# Tuning a minibinder against MraZ

The starting design is a 90-residue minibinder with four helices, the last of which lies along the target and supplies most of the interface. The target is the transcriptional regulator MraZ from an Actinomycetes bacterium.

Target sequence: MTLFVGNYRHSIDEKGRLVLPSRFRTPFEGAGYIAPYEMNVVGIWTVENFERDYEKRFARLHESVEYDERFRNTNFHTYQIEIDKQGRFLLNPQLREMFGLDGEVVFAGNGDHIEVWTPDAYASSIEANVSIFAKTIA

Starting binder: MKKARPMSPEERYRLMKKFAASFGFTVEEFLEVQDAIEEAVDTGDSTPVEEAFDEEELARIFMFMNIMDYKAQKAAEEERRRRGKGGRRR

This is the structural model for those sequences.
Amino acid sequence: MTLFVGNYRHSIDEKGRLVLPSRFRTPFEGAGYIAPYEMNVVGIWTVENFERDYEKRFARLHESVEYDERFRNTNFHTYQIEIDKQGRFLLNPQLREMFGLDGEVVFAGNGDHIEVWTPDAYASSIEANVSIFAKTIA
Amino acid sequence: MKKARPMSPEERYRLMKKFAASFGFTVEEFLEVQDAIEEAVDTGDSTPVEEAFDEEELARIFMFMNIMDYKAQKAAEEERRRRGKGGRRR
């Protein structure tokens, strides 16, 4: 399984395209999947990692109505992306509008997937997690 | 627009020490874990890491590594800003 860590800043170009950080490019081999992840983040997976994640999510189907609704909503907004040799891909307009992604973004590796954040949302997430961590250790 | 606070090297070390202790690790042992994860990223083989930690533990470790990476970047940006304003390089 491919792992991703680290955070990198990039900007959406005038054609609505992003460039994957160079460290993250090779495992994709020109293709991947993009979808909502959690409440406020876009996720990007390699084909292999997406299939593994889908199997885990599918195995939980029918645990609750709430889970099943999220599963369907995520699938409805899942897109295969094509990634060129320079690491460029089109950020689907639907996801761009849904998550308010415009101008600068932060790519954050988070294990089996990459996340795309607005800079402000990422900063808030970092500060929240620092606070949670401090309370957990204390 | 929300503002993330930079952390000094001393603050980052203290946080790392606390985080490592939550796994029963010294800082040195935790640095070895971080190195193993960086190697797994570079090689594409996560097997050693997945054998050592469960999914929830790895999620906590990745979150911590991202916090440290972000805070180190912000500290560097703040140092540049204190030295000067106006240039594109700052």

On binder helix 4, Phe62 rests against the target's Leu3 and Val5, while Asn66, Asp69 and Gln73 hydrogen-bond to the stretch at Gly6 and Asn7. The binder's Ile67 and Tyr70 lean on a helical region near the target's C-terminus, and acidic residues elsewhere pair with the target's Arg23, Arg52 and Lys56.

All structures and binding changes here come from a prediction model's assessment of each variant, not from measurement. Each variant is made from the best design so far, called the parent, and mutations are always in the binder.

1. What happens with Lys18 to Arg, Glu38 to Ala and Phe62 to Leu? Predicted binding stays about the same, and the parent is kept. Arg18 takes over the lysine's contact with target Ile137. Ala38 gives up a salt bridge to target Arg23, and the smaller Leu62 holds target Val5 but releases Leu3 and Gly111. Those contacts appear dispensable in this combination.

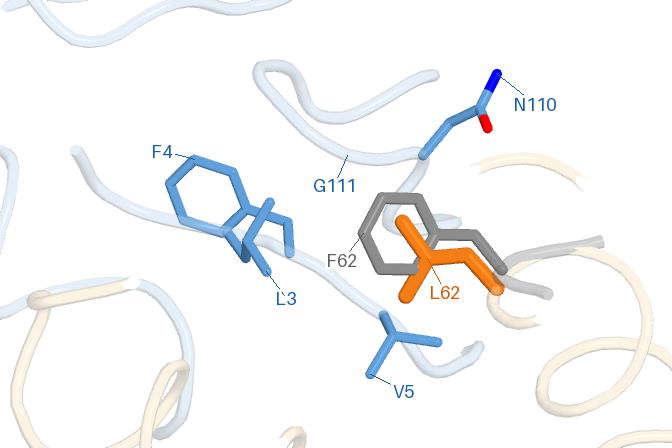
Phe62 to Leu near target Leu3, Val5 and Gly111, with the old side chain gray, the new one orange and target residues blue. Dashes in these pictures mark polar contacts in a single prediction; the text follows the consensus of the predictions, so the two can differ.

2. How do Lys2 to Leu, Leu15 to Arg and Glu38 to Met fare? The modelled interface deteriorates. None of the new side chains settles on the target. Target Arg23 loses both the Glu38 salt bridge and its packing with binder Val41, and the binder's N-terminal loop lets go of target Glu127. Since alanine was tolerated at position 38, the missing bridge is probably not the whole explanation.

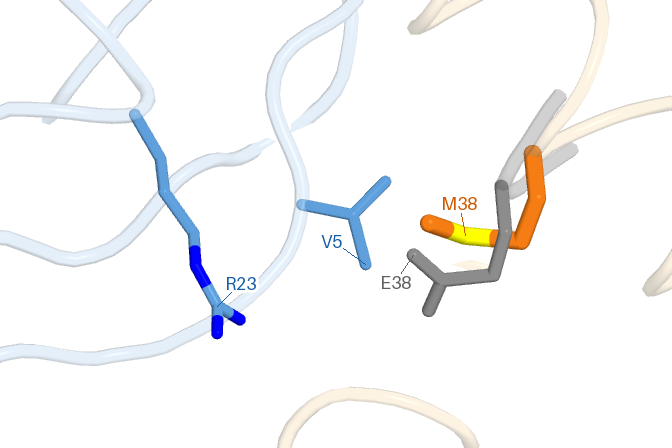
Glu38 to Met beside target Val5 and Arg23.

3. Do Arg5 to Lys and Glu50 to Asn make a difference? Hardly any to predicted binding, so the parent stays. In the N-terminal loop, Lys5 rests against target Glu127 where arginine made a backbone hydrogen bond. On helix 3, neutral Asn50 loses the salt bridge to target Arg52 and only grazes Met1, suggesting that this charge pair contributes little.

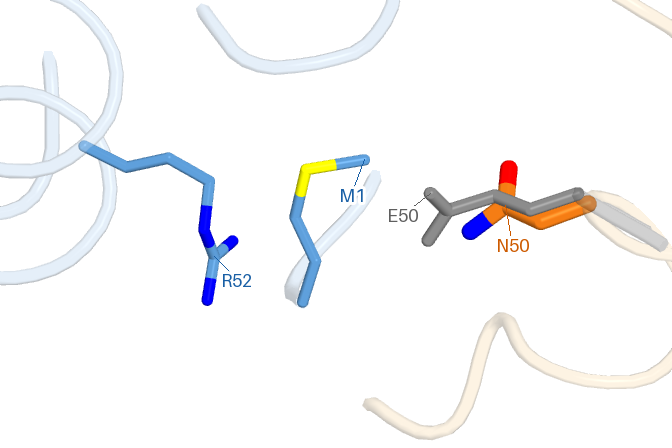
Glu50 to Asn with target Met1 and Arg52.

4. What about Glu55 to Ile and Asn66 to Gly, both on helix 4? The pair is predicted to impair binding. Isoleucine cannot keep the salt bridge to target Lys56, and glycine has no side chain to replace the asparagine's hydrogen bonds to the backbone of target Gly6 and Gly109. Glycine also tends to loosen helices. Either mutation could be responsible.

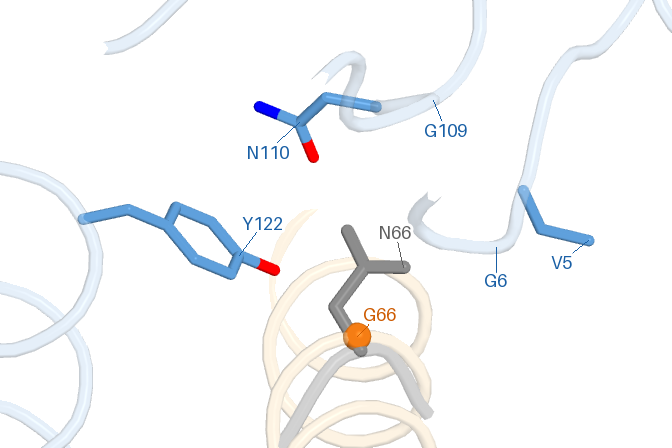
Asn66 to Gly among target Gly6, Gly109 and Tyr122.

5. What follows from Phe64 to Trp and Gln73 to Leu? The modelled interface deteriorates sharply. Trp64 still lies against target Phe133, but Leu73 cannot make the glutamine's hydrogen bonds to target Asn7. Other links vanish too, including binder Asn66 to target Gly6 and binder Arg5 to target Glu127. The bulkier ring or the lost polar contact may shift how the binder sits.

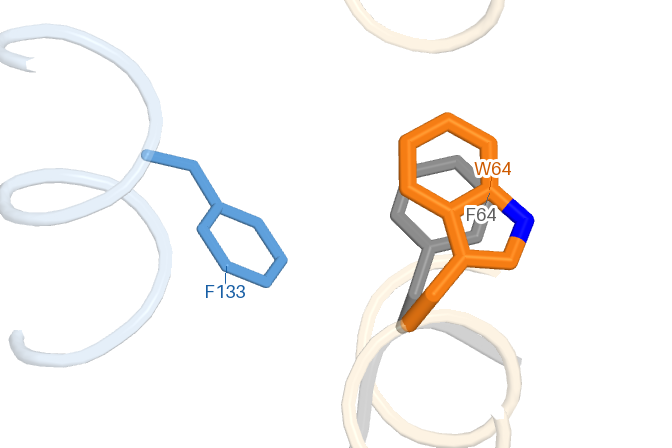
Phe64 to Trp next to target Phe133.

6. How does the design respond to Asp69 to Asn and Lys71 to Arg? Predicted binding weakens. Arg71 preserves the salt bridge to target Glu127 and adds packing against Val130. Asn69, however, loses the hydrogen bonds to target Asn7, which binder Tyr70 also leaves. Position 69 is the likelier cause, as the amide replaces a hydrogen-bond-accepting oxygen with a donor group and removes the charge.

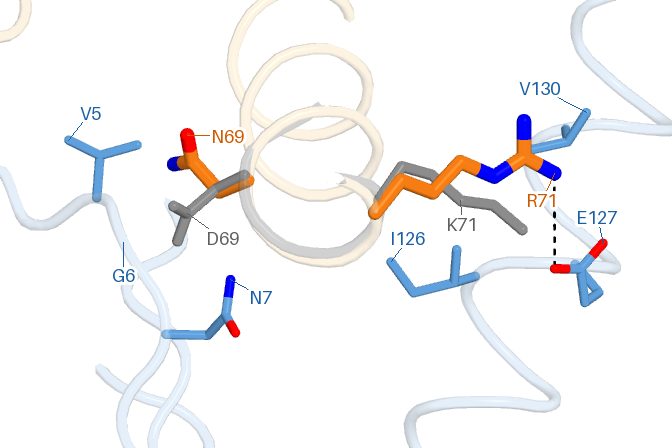
Lys71 to Arg and Asp69 to Asn with target Asn7, Glu127 and Val130.

7. What do Ala4 to Pro and Tyr70 to Leu do? They are predicted to impair binding severely. Tyr70 spans target Asn7, Tyr122, Ala123 and Ile126, whereas leucine reaches only Tyr122 and Ile126. Pro4 keeps target Ala123 but loses Glu127, and binder Asn66 loses its bond to target Gly6. The broad aromatic ring may help seat helix 4, though the proline could share the blame.

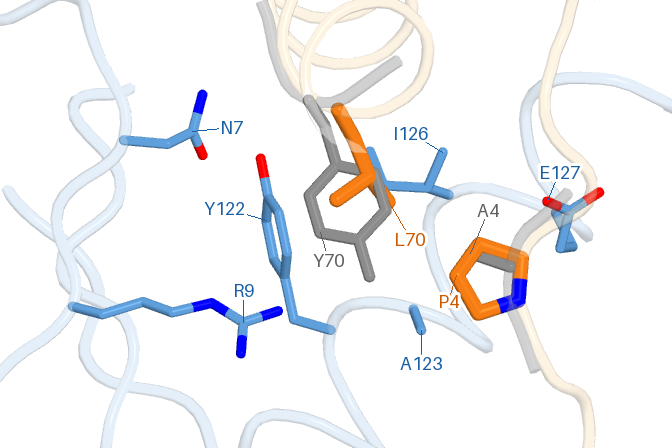
Tyr70 to Leu and Ala4 to Pro around target Asn7, Tyr122, Ala123 and Ile126.

8. Where do Phe19 to Leu, Phe62 to Leu and Phe64 to Gln lead? To a poorer modelled interface. Leu19 and Gln64 still touch target Phe133, and Leu62 keeps only target Val5. The binder's loop also slips from target Glu127, and its Tyr70 from target Asn7. Leu62 was tolerated earlier, so losing the aromatic rings around Phe133 is the more plausible cause.

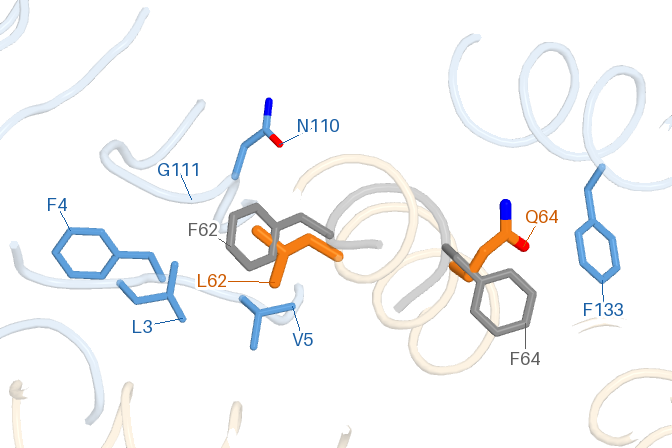
Phe62 to Leu and Phe64 to Gln with target Leu3, Val5 and Phe133.

9. What is the effect of Leu15 to Thr with Glu55 to Gln? The modelled interface deteriorates. On helix 1, Thr15 gains contact with target Phe133, but Gln55 loses the salt bridge to target Lys56, and binder Tyr70 leaves target Asn7. Both variants that neutralize position 55 have fared worse, hinting that its charge matters, although the same is true of both that replace Leu15.

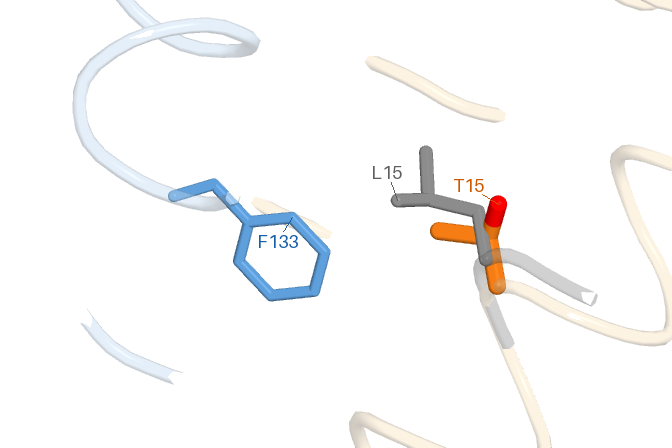
Leu15 to Thr beside target Phe133.

10. Do Arg5 to Phe and Glu50 to Asp shift the balance? Predicted binding is essentially unchanged, and neither is kept. Phe5 retains the hydrogen bond to target Glu127, which uses the binder's backbone and so needs no particular side chain. The shorter Asp50 loses target Met1 and Arg52, while binder Glu38 gains a backbone hydrogen bond to target Arg23.

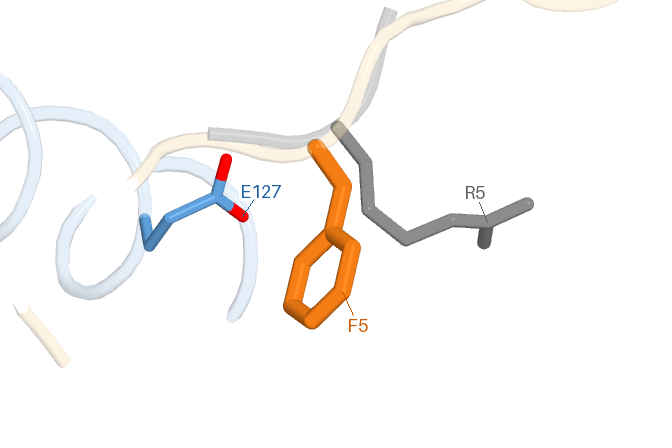
Arg5 to Phe next to target Glu127.

11. What comes of Ala52 to Arg, Phe62 to Ile and Asp69 to Glu? The modelled interface improves, and this variant becomes the parent. Ile62 keeps target Val5 and trades Leu3 and Gly111 for Asn110. The longer Glu69 retains the hydrogen bonds to target Asn7 and also meets Gly6, while Arg52 makes no lasting contact. Binder Asn66 engages target Gly6 and Asn7 more fully, although binder Ala4, Ile67 and Tyr70 shed some packing. A closer fit along this stretch may explain the gain, but no single mutation can be credited.

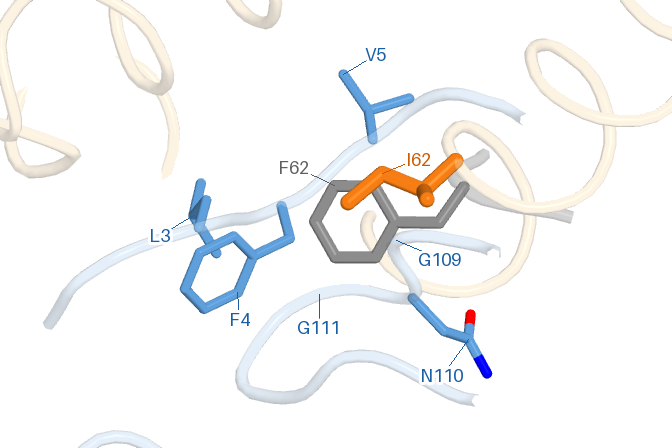
Phe62 to Ile among target Leu3, Val5, Asn110 and Gly111.

12. How about Lys2 to Pro and Val49 to Ala? The modelled interface holds level, and the parent stays. Lys2 touches target Asp120 in this parent, whereas proline only brushes Ser124. On helix 3, Ala49 drops a faint contact with target Leu3, and elsewhere binder Ala4 regains target Glu127. Both mutated positions seem peripheral.

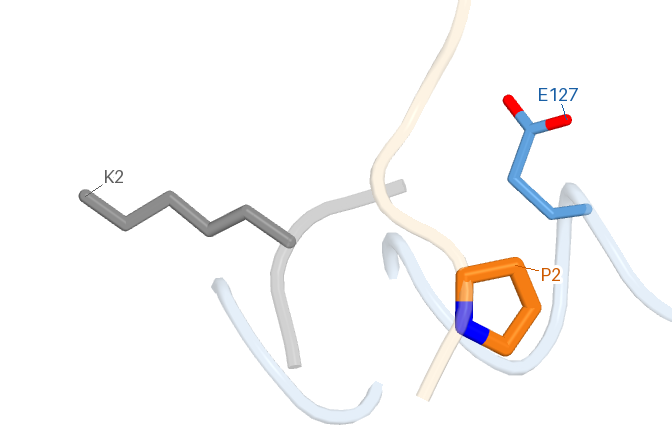
Lys2 to Pro near target Glu127, with the old binder laid onto the new pose.

13. What happens with Met1 to Ser and Ala59 to Lys? The pair is predicted to improve binding, and both pass into the new parent. On helix 4, Lys59 forms a salt bridge with target Asp112, which alanine could not reach. Ser1 stays off the target. Binder Ala4, Phe19 and Glu50 also gain contacts with target Glu127, Ile137 and Met1, respectively. The new charge pair is the likeliest reason, though it is not tested alone.

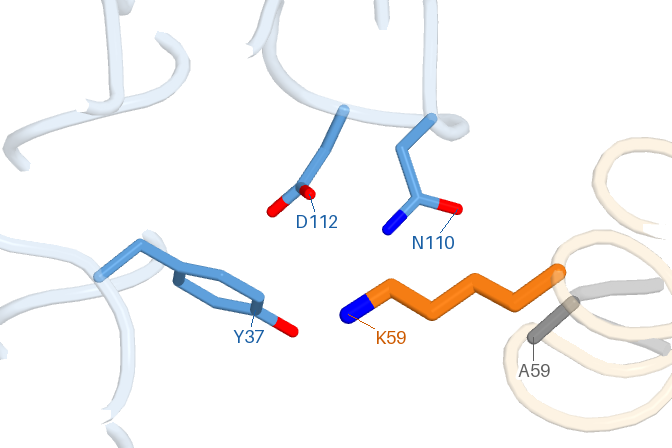
Ala59 to Lys with target Tyr37, Asn110 and Asp112.

14. Does Arg5 to Lys with Glu50 to Gln change anything? Predicted binding is about level, so neither carries forward. Lys5 keeps the backbone hydrogen bond to target Glu127. Gln50 still lies against target Met1 without bonding to its backbone, and binder Glu55 loses a salt bridge to target Arg52. Positions 5 and 50 again look permissive.

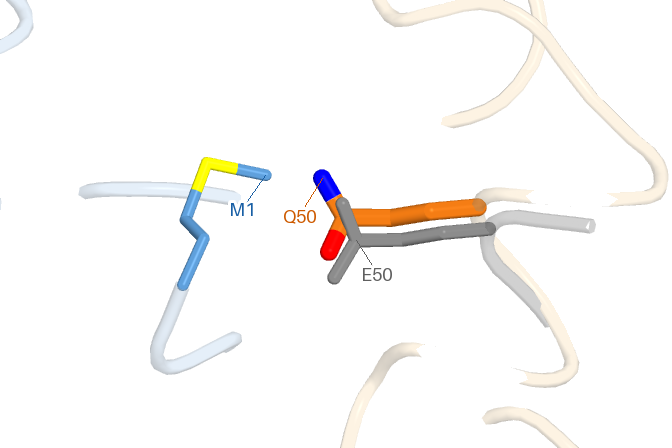
Glu50 to Gln beside target Met1.

15. How do Glu38 to Asn and Gln73 to Arg fare? The modelled interface is comparable, and the parent remains. Asn38 replaces the salt bridge to target Arg23 with a hydrogen bond. Arg73 bonds to target Asn7, which Gln73 only skims in this parent. Meanwhile binder Glu55 loses target Arg52 and sits near the like-charged Asp112. The gains and losses may cancel, or each may be small.

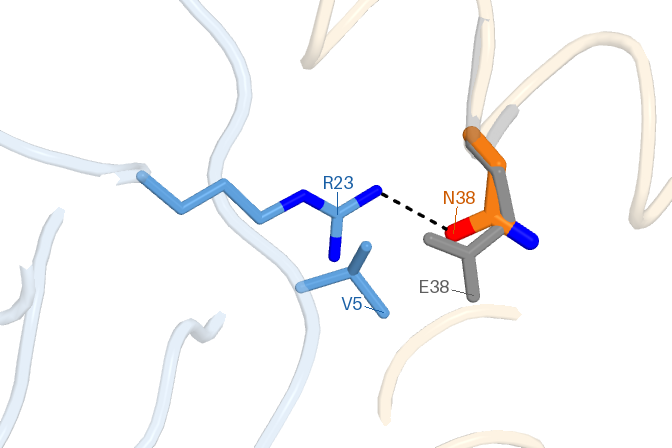
Glu38 to Asn near target Val5 and Arg23.

16. What if helix 4 takes Leu58 to Phe and Asn66 to Phe? The modelled interface deteriorates badly. Phe58 meets target Leu3, and Phe66 lies against target Ala108, Gly109 and Asn110, but the asparagine's hydrogen bonds are gone. Binder Glu50 and Glu55 lose contacts too. Together with the glycine variant, this suggests that position 66 needs to satisfy the target's polar backbone, which a hydrophobic ring cannot do.

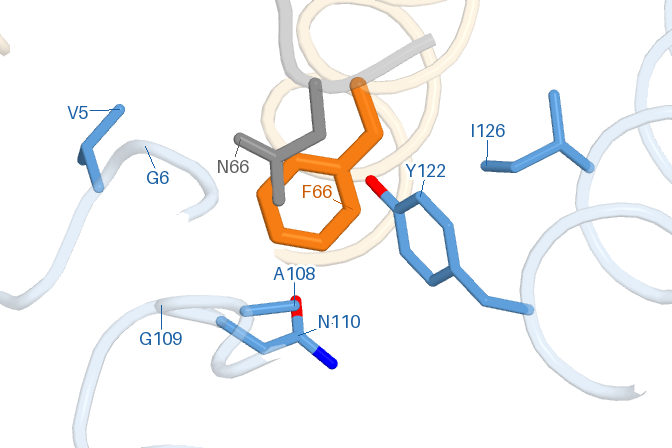
Asn66 to Phe among target Gly6, Ala108, Gly109 and Asn110.

17. What do Arg5 to Lys and Arg80 to Trp bring? No appreciable change in predicted binding, so the parent stands. The backbone hydrogen bond from position 5 to target Glu127 survives. Position 80, far along helix 4, has no stable contact as either residue, which probably explains why such different chemistry goes unnoticed.

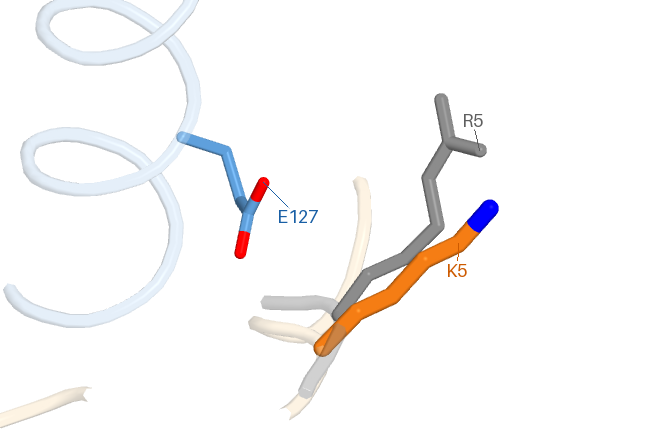
Arg5 to Lys beside target Glu127.

18. How does the design take Asp42 to Tyr, Leu58 to Val and Ile62 to Gln? They are predicted to impair binding greatly, and the binder can no longer be placed reliably, so new contacts cannot be read. In the parent, Asp42 pairs with target Arg23, Leu58 grazes target Met1 and Leu3, and Ile62 covers target Val5 and Asn110. Removing a charge pair while making a hydrophobic contact polar could plausibly undo the fit.

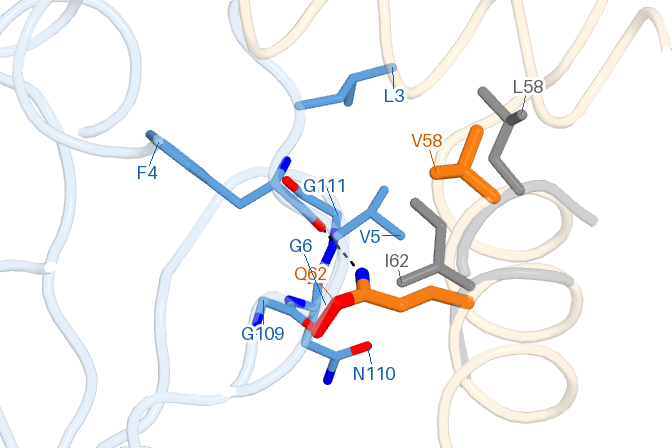
Ile62 to Gln and Leu58 to Val with target Leu3, Val5 and Asn110.

19. What results from Arg60 to Glu, Met63 to Thr and Arg89 to Pro? Predicted binding barely moves, and the parent is kept. The shorter Thr63 gives up the methionine's packing against target Asn129 and Phe133. Glu60 loses a marginal contact with target Phe133, and position 89 in the tail stays clear of the target. Even the methionine's packing appears expendable here.

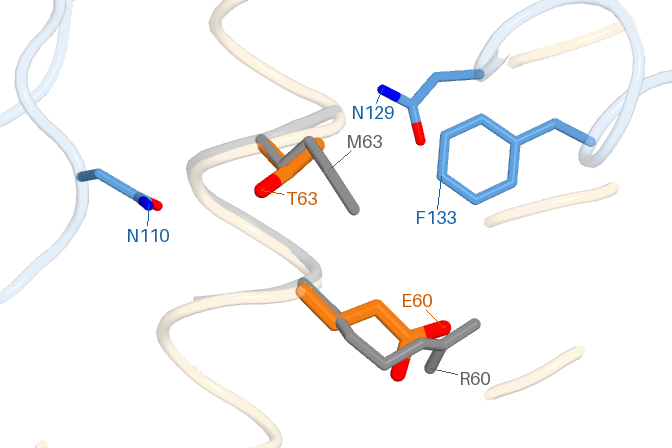
Met63 to Thr and Arg60 to Glu near target Asn110, Asn129 and Phe133.

The best design overall is variant 13, which carries Met1 to Ser, Ala52 to Arg, Ala59 to Lys, Phe62 to Ile and Asp69 to Glu. It is predicted to bind better than the start, and its interface is modelled with confidence.

Final binder: SKKARPMSPEERYRLMKKFAASFGFTVEEFLEVQDAIEEAVDTGDSTPVEERFDEEELKRIIMFMNIMEYKAQKAAEEERRRRGKGGRRR

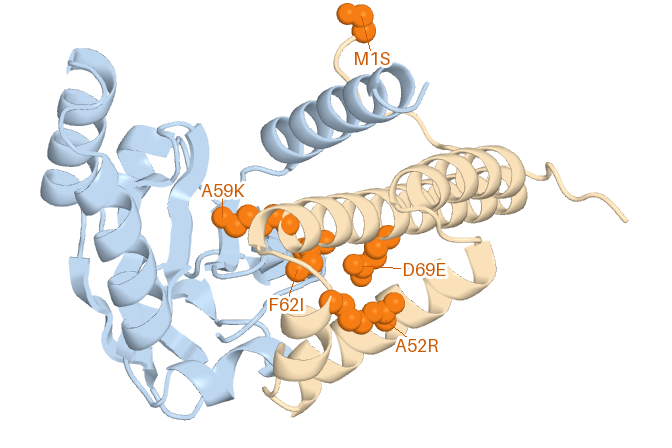
The final complex, with the target pale blue, the binder pale orange and side chains that differ from the start as orange spheres.

The predictions favor a binder whose helix 4 supplies polar partners for the target's Gly6, Asn7 and Gly109: asparagine at position 66 and a carboxylate at 69, glutamate in the best design. Around these they favor a hydrophobic residue such as isoleucine at 62 against target Val5, tyrosine at 70 against target Tyr122 and Ile126, and phenylalanines at 19 and 64 beside target Phe133. Complementary charges complete the pattern, with binder Lys59, Glu55 and Asp42 facing target Asp112, Lys56 and Arg23, respectively.

Binder positions 5, 50, 63 and 80 appear forgiving. The changes to avoid are glycine or a bulky ring at 66, neutral residues at 55 or 69, a polar residue at 62, and replacement of the interface aromatics at 19, 64 and 70. Because the mutations came in groups, each of these preferences is an inference from the predictions.